Target, the ribonuclease VapC from Deinococcus: MIRLLLDTDTISLAVRGEGAVRRHLAATPLTELAVSSVTLMELEFGLSLKPARRAAVEAALSLWLPQVTVLDYGPQDALITAHIRVALRQQGQPTQPYDLLNAGMALARGLMLVTHNTREYERVDGLRLADWMGDTI

Starting binder, a 119-residue nanobody: EVQLVESGGGLVQPGGSLRLSCAASGFTFREYNMSWVRQAPGKGLEWVSYISAFLSLINYADSVKGRFTISRDNSKNTLYLQMNSLRAEDTASYYCARSKNGIRYFDVWGQGTLVTVSS

In silico complex, binder last:
Amino acid sequence: MIRLLLDTDTISLAVRGEGAVRRHLAATPLTELAVSSVTLMELEFGLSLKPARRAAVEAALSLWLPQVTVLDYGPQDALITAHIRVALRQQGQPTQPYDLLNAGMALARGLMLVTHNTREYERVDGLRLADWMGDTI
Amino acid sequence: EVQLVESGGGLVQPGGSLRLSCAASGFTFREYNMSWVRQAPGKGLEWVSYISAFLSLINYADSVKGRFTISRDNSKNTLYLQMNSLRAEDTASYYCARSKNGIRYFDVWGQGTLVTVSS
Repeated sequence: MIRLLLDTDTISLAVRGEGAVRRHLAATPLTELAVSSVTLMELEFGLSLKPARRAAVEAALSLWLPQVTVLDYGPQDALITAHIRVALRQQGQPTQPYDLLNAGMALARGLMLVTHNTREYERVDGLRLADWMGDTI
Repeated sequence: EVQLVESGGGLVQPGGSLRLSCAASGFTFREYNMSWVRQAPGKGLEWVSYISAFLSLINYADSVKGRFTISRDNSKNTLYLQMNSLRAEDTASYYCARSKNGIRYFDVWGQGTLVTVSS
């Protein structure tokens, strides 16, 4: 059963071996993990900007990422994302729109969002967060 | 009807090369991860290589690394396996298979093409 949605920064940290991220990845069944099609777009964008890194990053990702579920960003994800965006704007706290796409998906689908940027998301009502850089929550 | 059809097998000398093809039809090829799997006579299935639908993630079994190259041409709905420096232990029927999520979920297989490496 899918439980956790990984964002782009978490995947990048896993590739670099930073913090506790690799230990969390090793301790978590790959069947519980998902990435969104939005995260795939961000990964490809980052690799296209720094092509000298592509071979090494793709080699590292090839060890585990193909076994992780890819979730397509769909209409219900979009509706929840819009609601989050309105709420944050009305609080005077607009956030970069791409960051909200994964938050919307996580909330719409009842997934825990795994991110190092917890400050960006802690004001989103009902969104569960984990930060794999530390050994705890 | 979803189909995968392998071709390019045959008899080759040790050290030789072959290129296998897998023609896909009846589905949106570019959306699926693809693998090559082989079965030596009297043996079980051995995964050989994998290429993802997205990000071009590629992996190989240790037994073929450096000798085999997987590729795909989404415009021709075709998967390839370039096999160089062939050895007797590479003798097998080679199958292509598709999956949506990793190499664990092969739902369609081809009928296979025989590769024989012998003097």

The site was a largely helical surface bordered by a strand. The binder's CDR2 loop covered a hydrophobic patch including target Leu40, Leu43, Leu61, Leu65 and Pro66, while CDR3 reached target Thr31, Gln67 and Thr69. Numbering runs sequentially along each chain, without an antibody scheme. All structures and effects on binding were computed, not measured.

Each variant was made from the baseline, the best design up to that point.

## Variant 1

With serine 56 changed to proline and tyrosine 105 to glutamine, the binder was predicted to hold the target far less firmly. Ser56 had made no steady contact, and Tyr105 had only grazed target Thr31, so lost contacts explained little. The variant could not be placed reliably, perhaps because proline distorted CDR2.

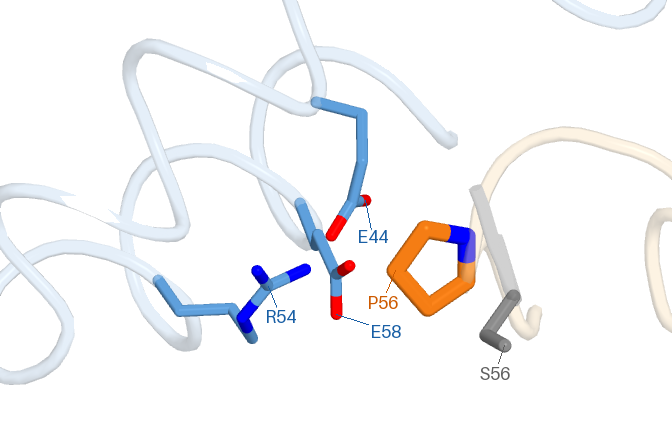
Serine 56 to proline, overlaid on the baseline pose near target Glu44, Arg54 and Glu58, with the old side chain gray, the new orange and target residues blue. The close-ups each come from a single predicted structure, whose polar contacts are dashed; only those that persist from model to model count as bonds in the text.

## Variant 2

Following substitution of tyrosine 50 to leucine and serine 56 to alanine, predicted binding was worse than the baseline's. Tyr50 had rested on target Pro66, and aromatic rings pair well with proline. Leucine may have matched it poorly, although no dependable pose emerged.

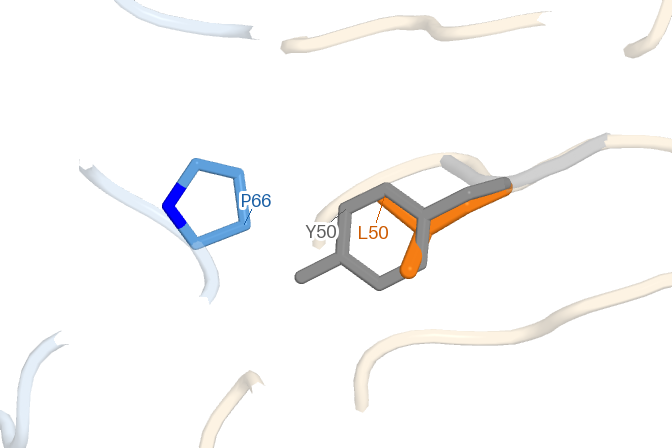
Tyrosine 50 to leucine, overlaid on the baseline pose beside target Pro66.

## Variant 3

When asparagine 101 was changed to serine and tyrosine 105 to glutamine, modelled recognition continued about unaltered, and the baseline stayed. Serine lay against target Thr69 as asparagine had, while Gln105 made no lasting contact. Its tolerance here suggested that proline had caused the loss in variant 1.

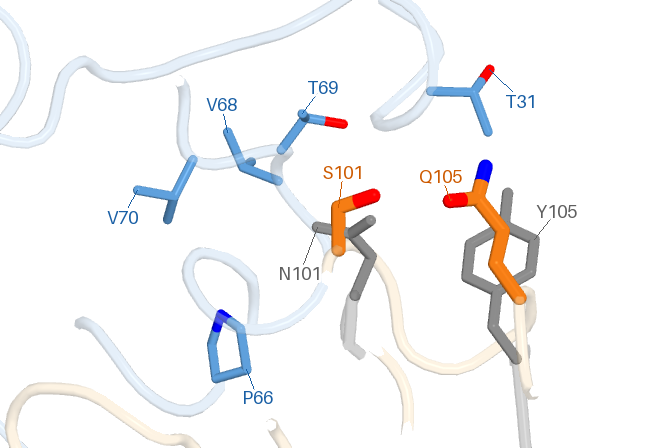
Asparagine 101 to serine and tyrosine 105 to glutamine, with target Thr31, Pro66 and Val68 through Val70.

## Variant 4

With leucine 55 to methionine and tyrosine 105 to phenylalanine, computed affinity came out far behind the baseline. Leu55 had touched target Leu43 and Glu44. Flexible methionine may have fitted less snugly, but the pose was uncertain and neither substitution was tested alone.

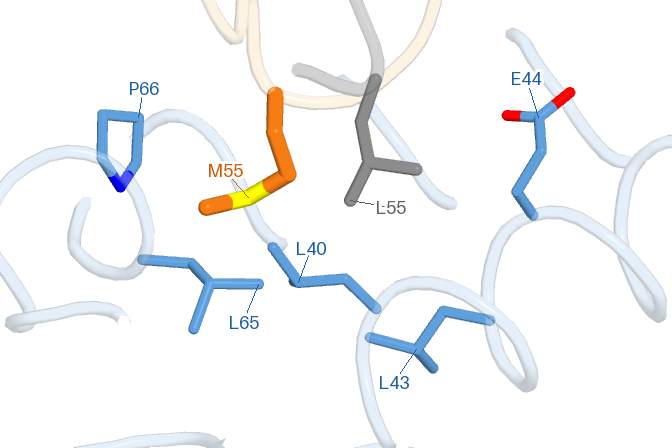
Leucine 55 to methionine, with target Leu40, Leu43, Glu44, Leu65 and Pro66.

## Variant 5

Changing tyrosine 50 to threonine and phenylalanine 54 to asparagine sent predicted affinity sharply down. The two rings had covered target Pro66 and Leu40, respectively. Small polar replacements probably buried this greasy surface poorly, and no convincing complex formed.

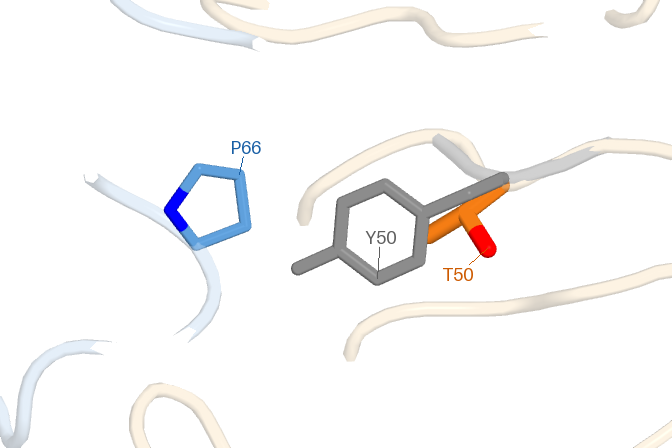
Tyrosine 50 to threonine, overlaid on the baseline pose beside target Pro66.

## Variant 6

Versus the baseline, isoleucine 58 to glutamine with asparagine 101 to lysine was expected to bind far worse. Ile58 had hydrogen-bonded to target Ser62 through its backbone, and Asn101 had met target Thr69. Long, charged lysine may have been hard to accommodate there, though the unresolved pose left either substitution suspect.

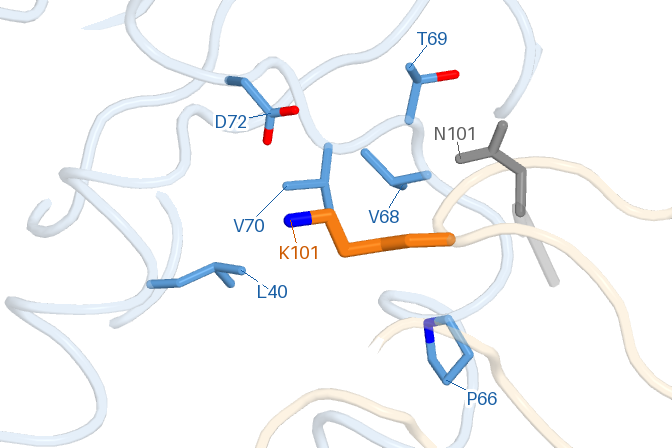
Asparagine 101 to lysine, overlaid on the baseline pose near target Val68, Thr69, Val70 and Asp72.

## Variant 7

With leucine 57 changed to tyrosine and tyrosine 105 to proline, the modelled binder held the target much less firmly. Leu57 had nestled among target Glu58, Leu61, Ser62, Leu65 and Pro66. No reliable placement was found; tyrosine may have overfilled this niche, or proline may have bent CDR3.

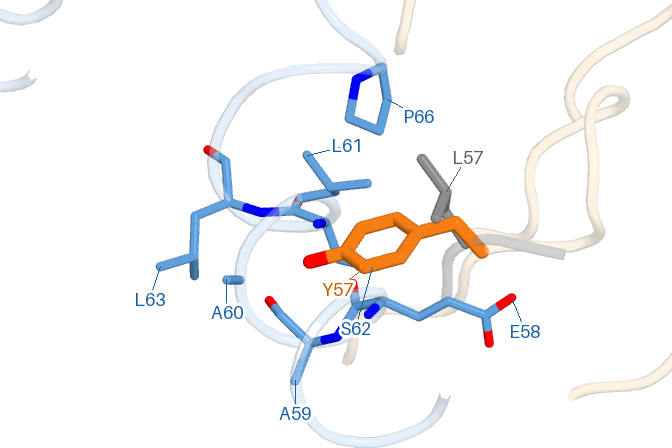
Leucine 57 to tyrosine, overlaid on the baseline pose near target Glu58 through Leu63 and Pro66.

## Variant 8

Following isoleucine 58 to threonine and arginine 104 to tyrosine, predicted binding was far worse. Arg104 had leaned on target Thr31 and hydrogen-bonded to the backbone of target Gln67. Tyrosine may have failed to reproduce this, or threonine may have unsettled CDR2 beside target Ser62, but the pose was too uncertain to tell.

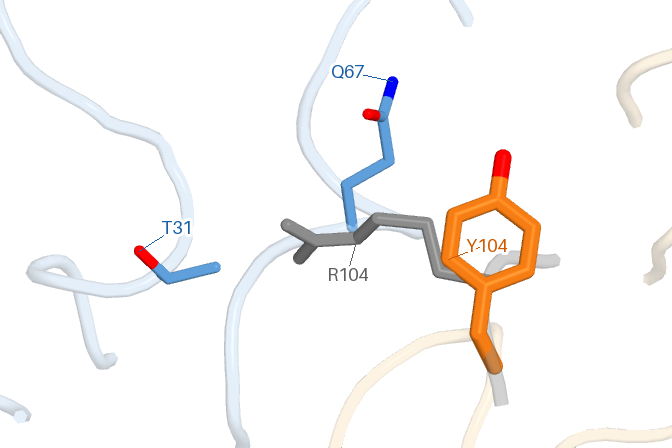
Arginine 104 to tyrosine, with target Thr31 and Gln67.

## Variant 9

When serine 56 was changed to glycine and glycine 102 to serine, computed recognition deteriorated greatly. Ser56 had lacked a steady partner, and Gly102 had only brushed target Pro66 and Gln67. Contacts did not explain the loss of a clear pose, though adding or removing glycine can alter loop shape.

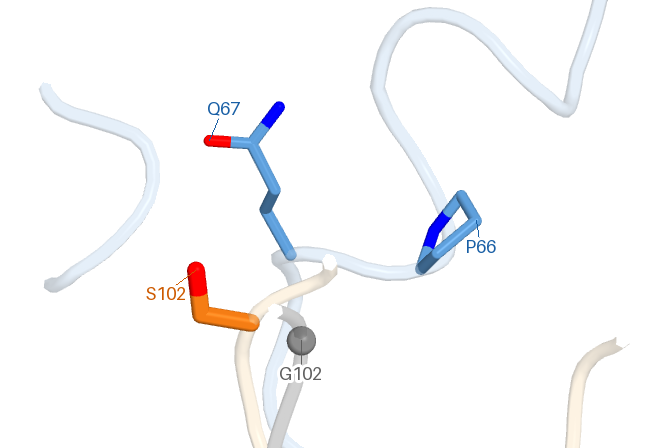
Glycine 102 to serine, with target Pro66 and Gln67.

## Variant 10

With phenylalanine 29 to leucine and isoleucine 58 to leucine, predicted affinity came out ahead, and this variant became the baseline. Position 29, in CDR1, had no steady target contact before or after, and position 58 kept its backbone bond to target Ser62.

Nearby, binder Phe54 gained target Leu43 and Leu65, while binder Leu55 moved from target Leu43 and Glu44 to Leu47. The benefit therefore seemed indirect, arising from better seating of CDR2 on the hydrophobic patch.

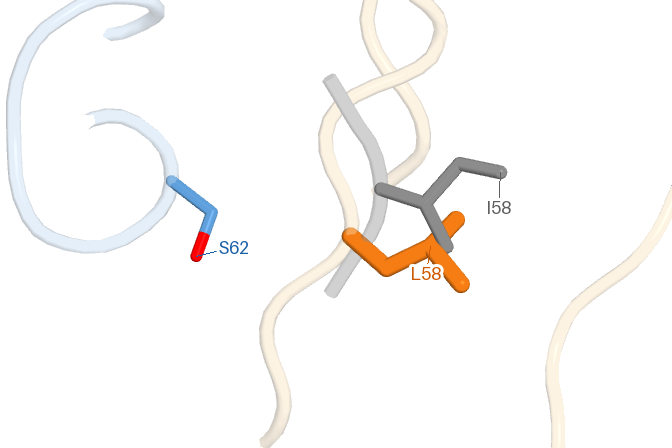
Isoleucine 58 to leucine, with target Ser62.

## Variant 11

Changing tyrosine 50 to aspartate and leucine 58 to tyrosine sent computed affinity steeply down. In the baseline, Tyr50 had covered target Pro66 and hydrogen-bonded to the backbone of Ser62, the target residue also held by Leu58. Aspartate would put a short, charged group by a nonpolar ring, one plausible reason that no trustworthy pose emerged.

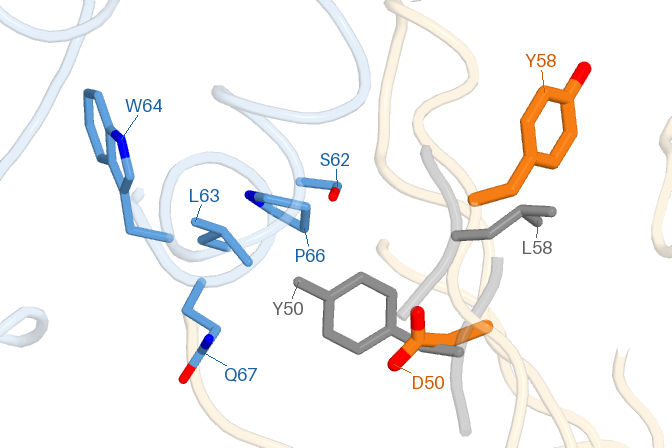
Tyrosine 50 to aspartate and leucine 58 to tyrosine, with target Ser62 through Trp64, Pro66 and Gln67.

## Variant 12

Versus the baseline, leucine 58 back to isoleucine with isoleucine 103 to valine was predicted to bind far better, and both were carried forward. Position 58 still bonded to target Ser62, and position 103 still met target Gln67. Binder Asn101 gained packing against target Val70, while binder Asn59 lost a hydrogen bond to the Ser62 backbone. Smaller valine may have let CDR3 settle against the strand, although these modest shifts hardly explained so large a gain.

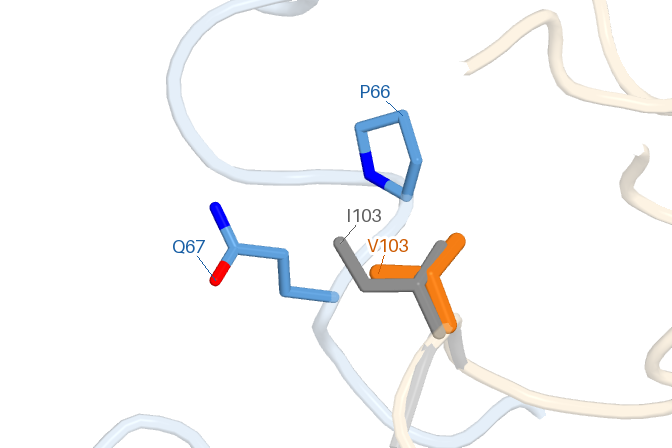
Isoleucine 103 to valine, with target Pro66 and Gln67.

## Variant 13

With tyrosine 50 changed to valine and arginine 104 to phenylalanine, the binder was expected to hold the target less firmly. Valine still touched target Pro66, and phenylalanine met target Thr31 and Gln67. However, positions 50 and 58 both lost their hydrogen bonds to target Ser62, and a restored bond from binder Asn59 apparently did not compensate.

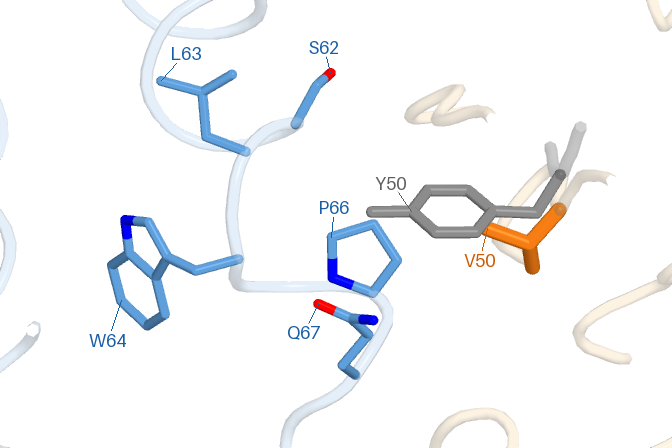
Tyrosine 50 to valine, with target Ser62 through Trp64, Pro66 and Gln67.

## Variant 14

Following phenylalanine 54 to isoleucine and leucine 55 to histidine, modelled binding was much worse. Phe54 had spanned target Leu40, Leu43 and Leu65, and Leu55 had rested on target Leu47. The pose became uncertain, plausibly because isoleucine covered less surface and polar histidine suited the leucines poorly.

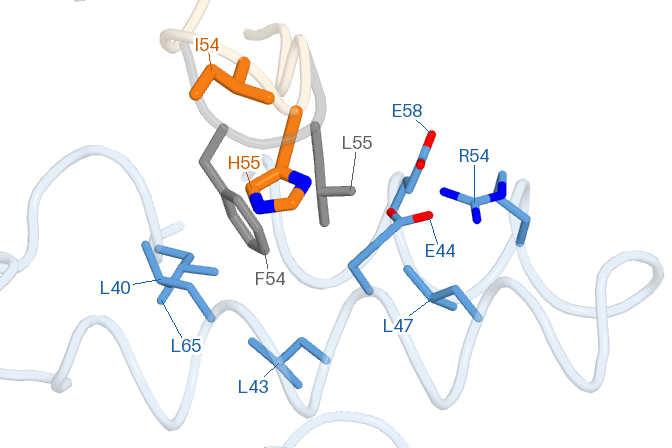
Phenylalanine 54 to isoleucine and leucine 55 to histidine, overlaid on the baseline pose near target Leu40, Leu43, Leu47 and Leu65.

## Variant 15

When glycine 102 was changed to glutamine and valine 103 to proline, predicted recognition improved, giving a new baseline. Gln102 only skimmed target Thr69, whereas Pro103 kept the contact with target Gln67 and added Val68.

Binder Asn101 exchanged its earlier hydrogen bond to the backbone of target Val70 for one joining both backbones, and also bonded to target Asp72. It left target Thr69, and binder Ile58 lost its bond to target Ser62. Proline's rigidity may have shaped CDR3 for pairing with the strand, but glutamine's share could not be separated.

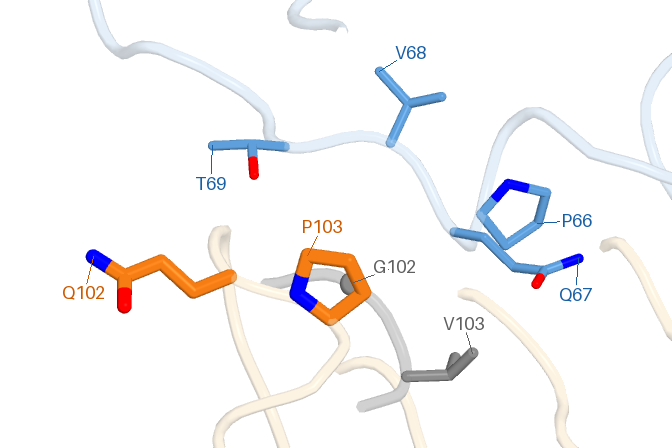
Glycine 102 to glutamine and valine 103 to proline, with target Pro66 through Thr69.

## Variant 16

With glutamine 102 to glycine and proline 103 to isoleucine, computed affinity came out far behind the baseline. Position 103 lost target Val68, and Asn101 gave up its backbone pairing with target Val70 and its bond to target Asp72. The earlier contacts of Asn101 and Ile58 returned, suggesting that they were worth less than those they replaced.

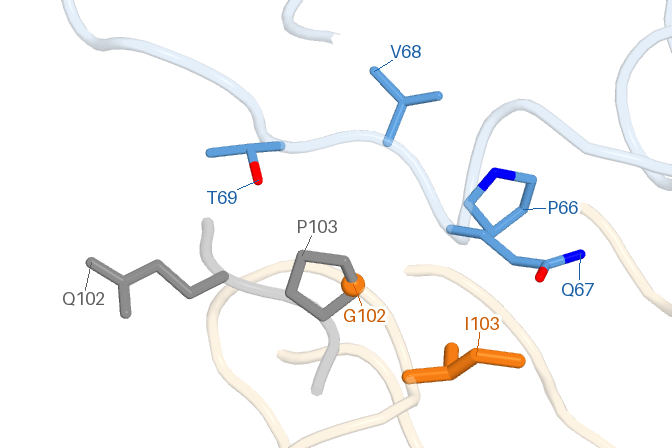
Glutamine 102 to glycine and proline 103 to isoleucine, with target Pro66 through Thr69.

## The design and the target's preferences

Variant 15 was the best overall and was predicted to bind far better than the start. It carried phenylalanine 29 to leucine, glycine 102 to glutamine and isoleucine 103 to proline.

Final binder: EVQLVESGGGLVQPGGSLRLSCAASGFTLREYNMSWVRQAPGKGLEWVSYISAFLSLINYADSVKGRFTISRDNSKNTLYLQMNSLRAEDTASYYCARSKNQPRYFDVWGQGTLVTVSS

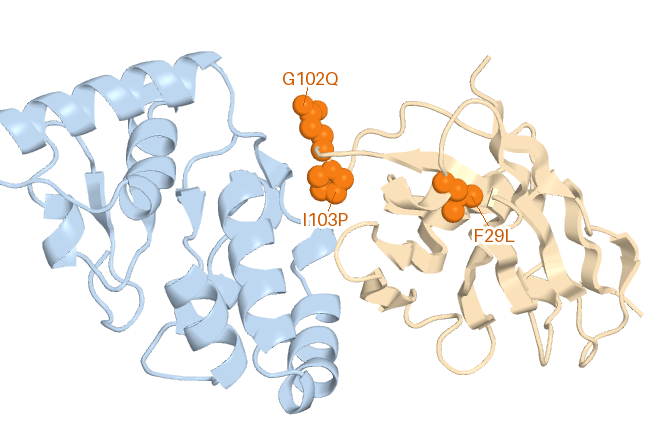
The whole final complex, with the target pale blue, the binder pale orange and side chains differing from the start as orange spheres.

The predictions favored a hydrophobic CDR2 against the target's helices: aromatic Phe54 on the leucine patch, aliphatic Leu55 and Leu57 alongside it, and Tyr50 offering a ring to target Pro66 and a hydrogen bond to target Ser62. In CDR3, they favored compact, polar Asn101 beside target Val70 and Asp72, followed by Gln102 with rigid Pro103, while Arg104 remained against target Thr31.

Because substitutions came in pairs, the warnings for single positions were tentative. The predictions argued against removing the ring at binder position 50, placing polar residues at 54 or 55, enlarging 57, introducing proline at 56 or lysine at 101, and replacing Arg104 with an aromatic residue.